Researcher: The target is UPF0237 protein J6K44_01640, from Clostridia: MKAVVTVTGKDKVGIIAMASAECAKYGANIVDISQTVMKDYFAMIMLIELDGLTTDFASFSDKLQIAGTEAGVDIRVMHEDIFNTMHKI

The starting antibody Fv, numbered sequentially along each chain, is: VH: EVQLVESGGGLVQPGGSLRLSCAASGFILEFFNMHWVRQAPGKGLEWVASIQAEFGFTSYADSVKGRFTISADTSKNTAYLQMNSLRAEDTAVYYCARVVSFIDLERNYLYDALGYWGQGTLVTVSS VL: DIQMTQSPSSLSASVGDRVTITCRASQSIGRNLAWYQQKPGKAPKLLIYSASSLLSGVPSRFSGSRSGTDFTLTISSLQPEDFATYYCQQSYSTEWTFGQGTKVEIK

Modelled complex:
Amino acid sequence: MKAVVTVTGKDKVGIIAMASAECAKYGANIVDISQTVMKDYFAMIMLIELDGLTTDFASFSDKLQIAGTEAGVDIRVMHEDIFNTMHKI
Amino acid sequence: EVQLVESGGGLVQPGGSLRLSCAASGFILEFFNMHWVRQAPGKGLEWVASIQAEFGFTSYADSVKGRFTISADTSKNTAYLQMNSLRAEDTAVYYCARVVSFIDLERNYLYDALGYWGQGTLVTVSS
Amino acid sequence: DIQMTQSPSSLSASVGDRVTITCRASQSIGRNLAWYQQKPGKAPKLLIYSASSLLSGVPSRFSGSRSGTDFTLTISSLQPEDFATYYCQQSYSTEWTFGQGTKVEIK
Repeated sequence: MKAVVTVTGKDKVGIIAMASAECAKYGANIVDISQTVMKDYFAMIMLIELDGLTTDFASFSDKLQIAGTEAGVDIRVMHEDIFNTMHKI
Repeated sequence: EVQLVESGGGLVQPGGSLRLSCAASGFILEFFNMHWVRQAPGKGLEWVASIQAEFGFTSYADSVKGRFTISADTSKNTAYLQMNSLRAEDTAVYYCARVVSFIDLERNYLYDALGYWGQGTLVTVSS
Repeated sequence: DIQMTQSPSSLSASVGDRVTITCRASQSIGRNLAWYQQKPGKAPKLLIYSASSLLSGVPSRFSGSRSGTDFTLTISSLQPEDFATYYCQQSYSTEWTFGQGTKVEIK
């Protein structure tokens, strides 16, 4: 069971450590990462495994989004059920 | 498993056009940076172009700007390189490659490298 | 763009030799440097990322180091399967560049 976490903002300082710490805290493993860095823009996409998740997905998602807001970035979390539906046709 | 398969290479006359395809499997192409790298016969590697399809970012080497266009069809999980106004110096094996971002927690940084490569497709530009 | 200058362009060595390949960046790139190995007729493969970090599955005889803008790939004890061409590559800028390559030939 997997999810996609998208992080966007102007500055990546501290974001990798924050996102990694939240994932570790709730038993989510990061299995793949992509980033795009422009002059004034940062985007990071993480593929995470939820098999060891110690809380429900909605609570985990809310925690990540709150941590993102506190760090000044936008964090979105998409469960695999949603992106599998979007990529099916 | 991650796989990349290039196709569309062949023989073309100078000034002609060709479109290369890179079919991806084992990952959702839209979420990763895809690159084209070429190698002329007996020569070194030359970076050509990159795309990040989710956010629509592209970048090109100076040698191909205005002539080549990188694109992606996310519904087919495929990247493309449209090559126009081809020249003899464009003769090369063309590889597609996917970036991997590696976490360095001590430096709080991501380091990118081309972790997955296709086997290449040959483009020959000759009259 | 950022120029990556490799040296030597080729070398010959015997099995068991220590081989050193250098790569210099034309400006500071931090640790945004990777090393690749390419055998004839094959696609390149990643050996080292972040200047010195070995990719999983790469033999420990390979190592990378950085001093300022100078980067080094070392093979501590050359093996027959290490005969190949080696490339450095910077990922600091949005336009990536490779060194010109170093061909390692086994005597």

Modeller: Every structure and effect on binding discussed here is a computational prediction, not a measurement.

Researcher: How does the first mutant, VH I28S in CDR-H1 with F55R in CDR-H2, fare?

Modeller: It ranks far worse than the start. VH I28 rests against the target's helical F83 and H87, and VH F55 covers its strand residues T8, A43 and I45. The mutant has no reliable pose. Polar replacements probably suit these largely nonpolar patches poorly, though neither swap is isolated.

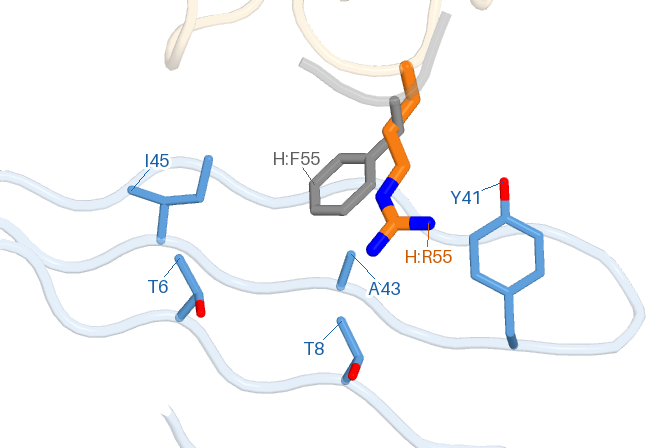
VH F55R is shown with the old side chain gray, the new one orange, and target T8, A43, I45 and neighbours blue. Dashes in these pictures mark polar contacts in a single prediction; the text goes by what most predictions agree on, which may be fewer bonds.

Researcher: What about VH L110M with Y111D, in CDR-H3?

Modeller: Far worse than the incumbent, which is still the starting design. VH L110 nestles among target I16, I33, Q35 and M44, its backbone hydrogen-bonding to Q35, which VH Y111 only grazes. The new contacts are uncertain, so either altered shape or added charge could be responsible.

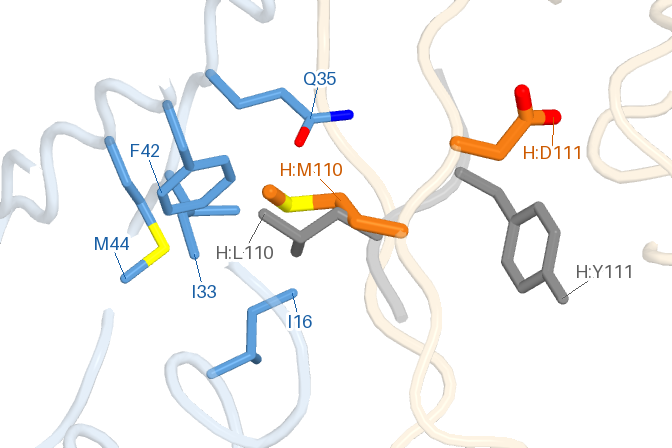
VH L110M and Y111D appear with target I16, I33, Q35 and M44.

Researcher: And VH Y111V with D112G?

Modeller: That pair also ranks far worse, and cannot be placed with confidence. VH D112 lies against target Q35 and hydrogen-bonds to it. Glycine has no side chain to do that, and may also loosen the loop.

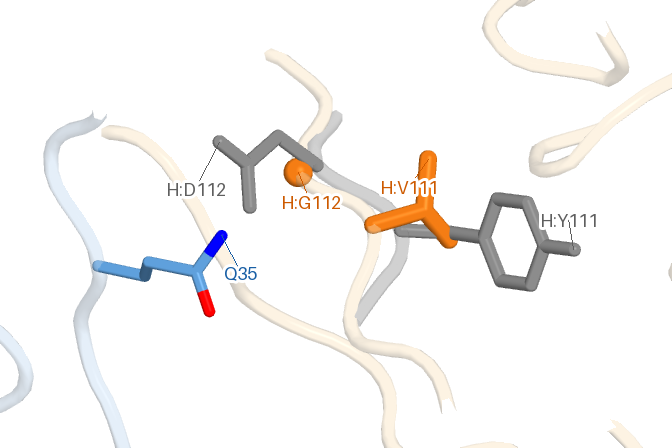
VH Y111V and D112G are drawn beside target Q35.

Researcher: Suppose VH F55E comes with D112T?

Modeller: The mutant ranks far worse. Without a dependable pose, I can only infer that glutamate is a poor substitute for a ring over target A43 and I45, or that threonine meets target Q35 less well than aspartate does.

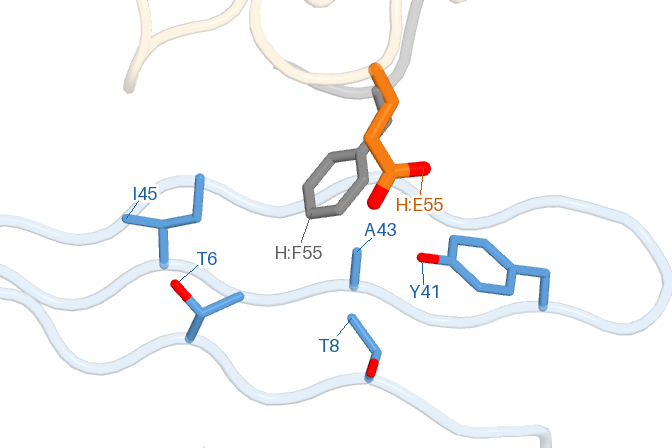
VH F55E is laid onto the earlier design's pose, near target T8, A43 and I45.

Researcher: How about VH L110G with D112E?

Modeller: Again far worse, with the binding geometry unresolved. Glycine removes the side chain that fits between target I16, I33 and M44, while the longer glutamate may misalign the hydrogen bond to target Q35.

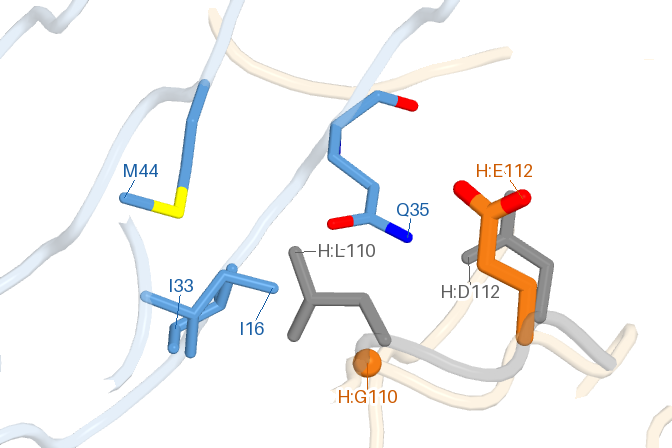
VH L110G and D112E are shown among target I16, I33, Q35 and M44.

Researcher: What do VH F57Y in CDR-H2 and S101Y in CDR-H3 do?

Modeller: Together they rank far worse. VH F57 contacts target T36, M38 and Y41. VH S101 pairs backbone to backbone with target I33 and hydrogen-bonds to the backbone of Q35. Tyrosine may be too bulky so near that strand, but no trustworthy pose shows which swap is at fault.

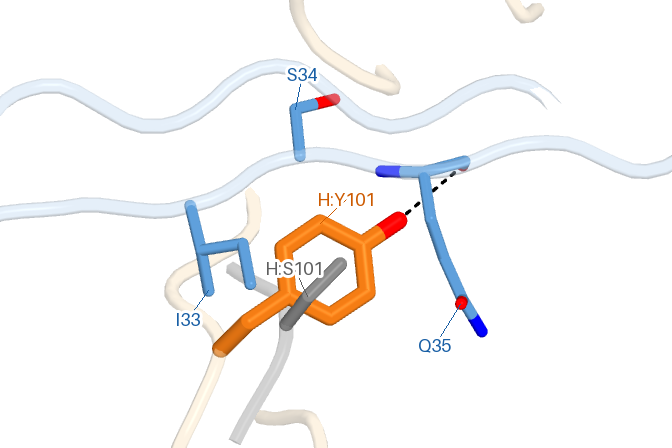
VH S101Y appears alongside target I33, S34 and Q35.

Researcher: And VH F32M alone, in CDR-H1?

Modeller: It ranks better and becomes the incumbent. Phenylalanine touches target D32 and S34, whereas methionine keeps only D32. Elsewhere, VH F55 gains target T6, and VH S101 loses its hydrogen bonds to the target backbone. These contacts don't readily explain the gain.

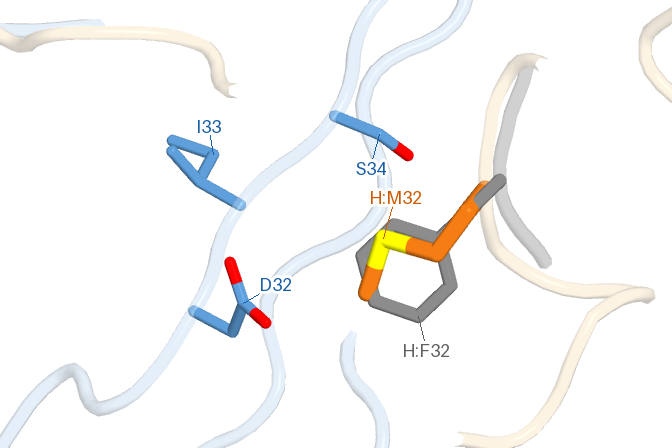
VH F32M is drawn with target D32, I33 and S34.

Researcher: On that background, what does VH L110Q do?

Modeller: It ranks far worse, leaving no credible pose. This swap stands alone, and suggests that a polar amide cannot replace leucine against target I16, I33 and M44.

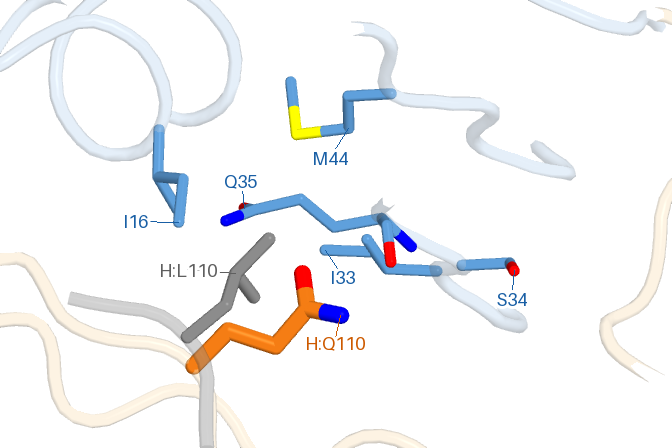
VH L110Q is shown with target I16, I33, Q35 and M44.

Researcher: And VH L110Y?

Modeller: Tyrosine ranks far worse too, its placement uncertain. Leucine's niche probably selects for shape as well as hydrophobicity, which would also fit the methionine and glycine mutants.

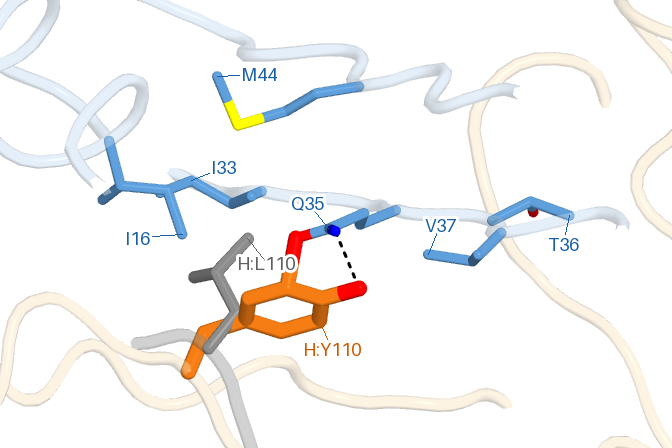
VH L110Y appears with target I16, I33, Q35, V37 and M44.

Researcher: What happens with VH S101T?

Modeller: This mutant ranks better and takes over as incumbent. Threonine keeps serine's contact with target I33 and adds a hydrogen bond to that residue's backbone. Its small, branched side chain may help position the hydroxyl. VH I28 also gains target I89, and VH N108 gains target V13 and A17, although VH N33, E54 and F57 loosen their hold on target T36, I45 and Y41, respectively.

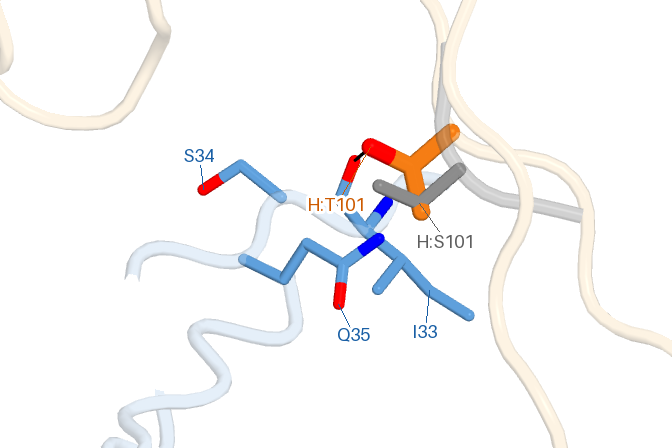
VH S101T is drawn next to target I33, S34 and Q35.

Researcher: Then VH F57Y with T101L?

Modeller: Far worse, and no pose is convincing. Leucine lacks the hydroxyl that threonine can offer the backbone of target I33, and may crowd the strand. VH F57 only brushes target T36 in this incumbent, but its swap could still contribute.

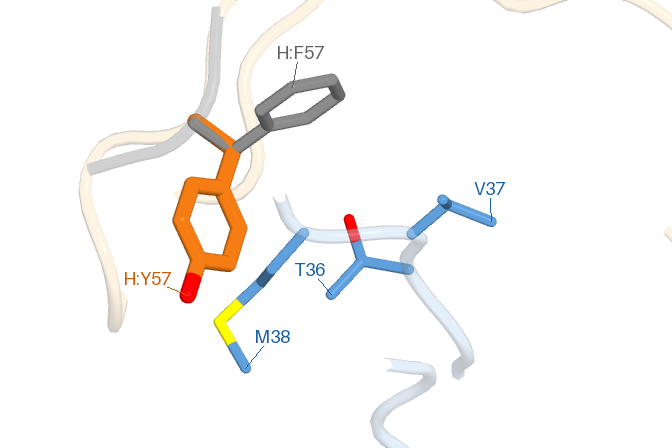
VH F57Y is laid onto the earlier design's pose, beside target T36, V37 and M38.

Researcher: How do VH F31W in CDR-H1 and E54Y in CDR-H2 fare?

Modeller: They rank better, and both are carried forward. VH W31 retains target V4 and I45 and the backbone hydrogen bond to S34, while trading target H87 for L47 and F83. VH E54 only skims target T6, I45 and R76, whereas tyrosine settles onto T6, I45 and M78. Broad rings plausibly cover this nonpolar face more fully, though neither swap can be credited alone. Nearby, VH F57 regains target Y41, and VH N33 shifts its hydrogen bond from target Q35 to T36.

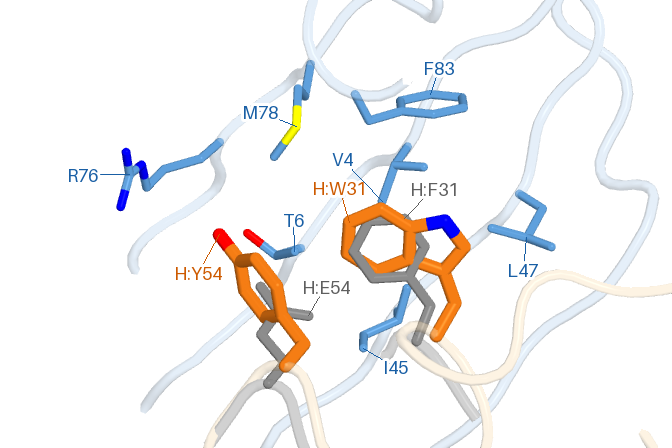
VH F31W and E54Y are shown with target V4, T6, I45, L47, M78 and F83.

Researcher: What if VH F57Y is now paired with L110Q?

Modeller: The pair ranks far worse than the new incumbent. VH Y57 keeps target T36 but exchanges Y41 and A43 for M38. VH Q110 still meets target I16 and Q35, even adding a hydrogen bond to Q35, but loses I33 and M44. The added polar contact apparently cannot make up for the lost nonpolar packing.

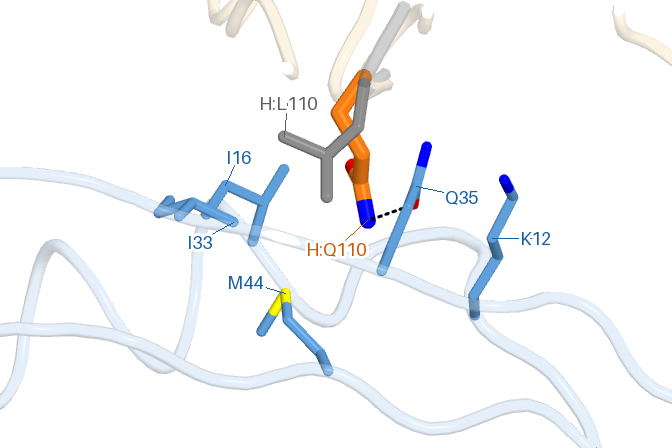
VH L110Q appears among target K12, I16, I33, Q35 and M44.

Researcher: And VH Q52N, in CDR-H2?

Modeller: It ranks worse, so glutamine stays. Both amides make only glancing contact with target T36 and I45, and asparagine also grazes S34. The cost may be indirect: VH W31 loses target L47, VH F55 loses target T6, and the hydrogen bond from VH N33 moves from target T36 back to the Q35 backbone.

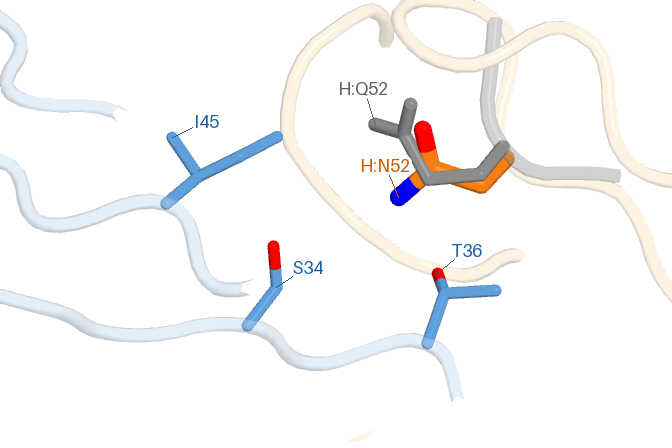
VH Q52N is drawn with target S34, T36 and I45.

Researcher: What about the reversion VH M32F, together with N108D in CDR-H3?

Modeller: That mutant ranks better and becomes the incumbent. VH F32 touches target D32 and L47, just as methionine does. VH N108 contacts target A17 and hydrogen-bonds to its backbone; aspartate bonds instead to the backbone of target G14, just before a helix. A negative charge often suits the start of a helix, which may help here. VH L105 also gains target I16, but the swaps' effects cannot be separated.

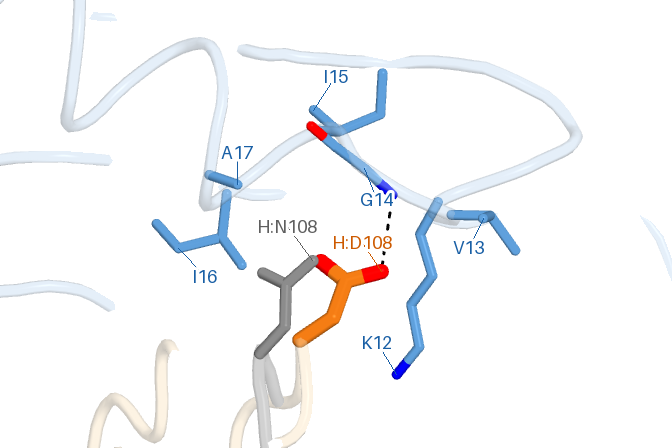
VH N108D is shown beside target K12, V13, G14, I15, I16 and A17.

Researcher: Which design is best overall?

Modeller: This incumbent, which ranks far better than the start and has a confidently predicted interface. It carries VH F31W, E54Y, S101T and N108D, with F32 restored and VL unchanged: VH: EVQLVESGGGLVQPGGSLRLSCAASGFILEWFNMHWVRQAPGKGLEWVASIQAYFGFTSYADSVKGRFTISADTSKNTAYLQMNSLRAEDTAVYYCARVVTFIDLERDYLYDALGYWGQGTLVTVSS VL: DIQMTQSPSSLSASVGDRVTITCRASQSIGRNLAWYQQKPGKAPKLLIYSASSLLSGVPSRFSGSRSGTDFTLTISSLQPEDFATYYCQQSYSTEWTFGQGTKVEIK

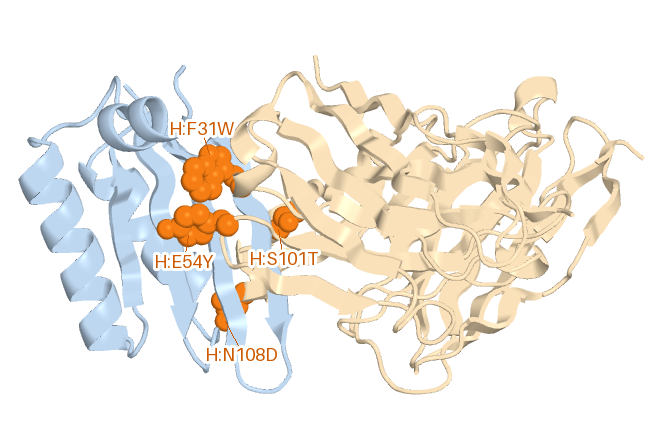
The whole final complex has the target pale blue, the binder pale orange, and side chains that differ from the start as orange spheres.

Researcher: So what does this target want from a binder?

Modeller: The predictions favor aromatic cover for its strands: VH W31 over target V4, I45 and L47, VH Y54 and F55 around target T6 and I45, and VH F57 against target T36, Y41 and A43. In CDR-H3, they favor leucine at VH 110 among target I16, I33 and M44, and a compact threonine at VH 101 beside target I33.

Polar contacts complete the modelled interface. VH R98 forms a salt bridge with target D32, while VH E30, D108 and D112 hydrogen-bond to target H87, the G14 backbone and Q35, respectively.

The clearest things to avoid are a polar or bulky replacement for VH L110 and a shorter amide at VH 52. On the weaker evidence of paired swaps, the predictions also disfavor charge at VH 55, tyrosine at VH 57, large side chains at VH 101 and giving up VH D112.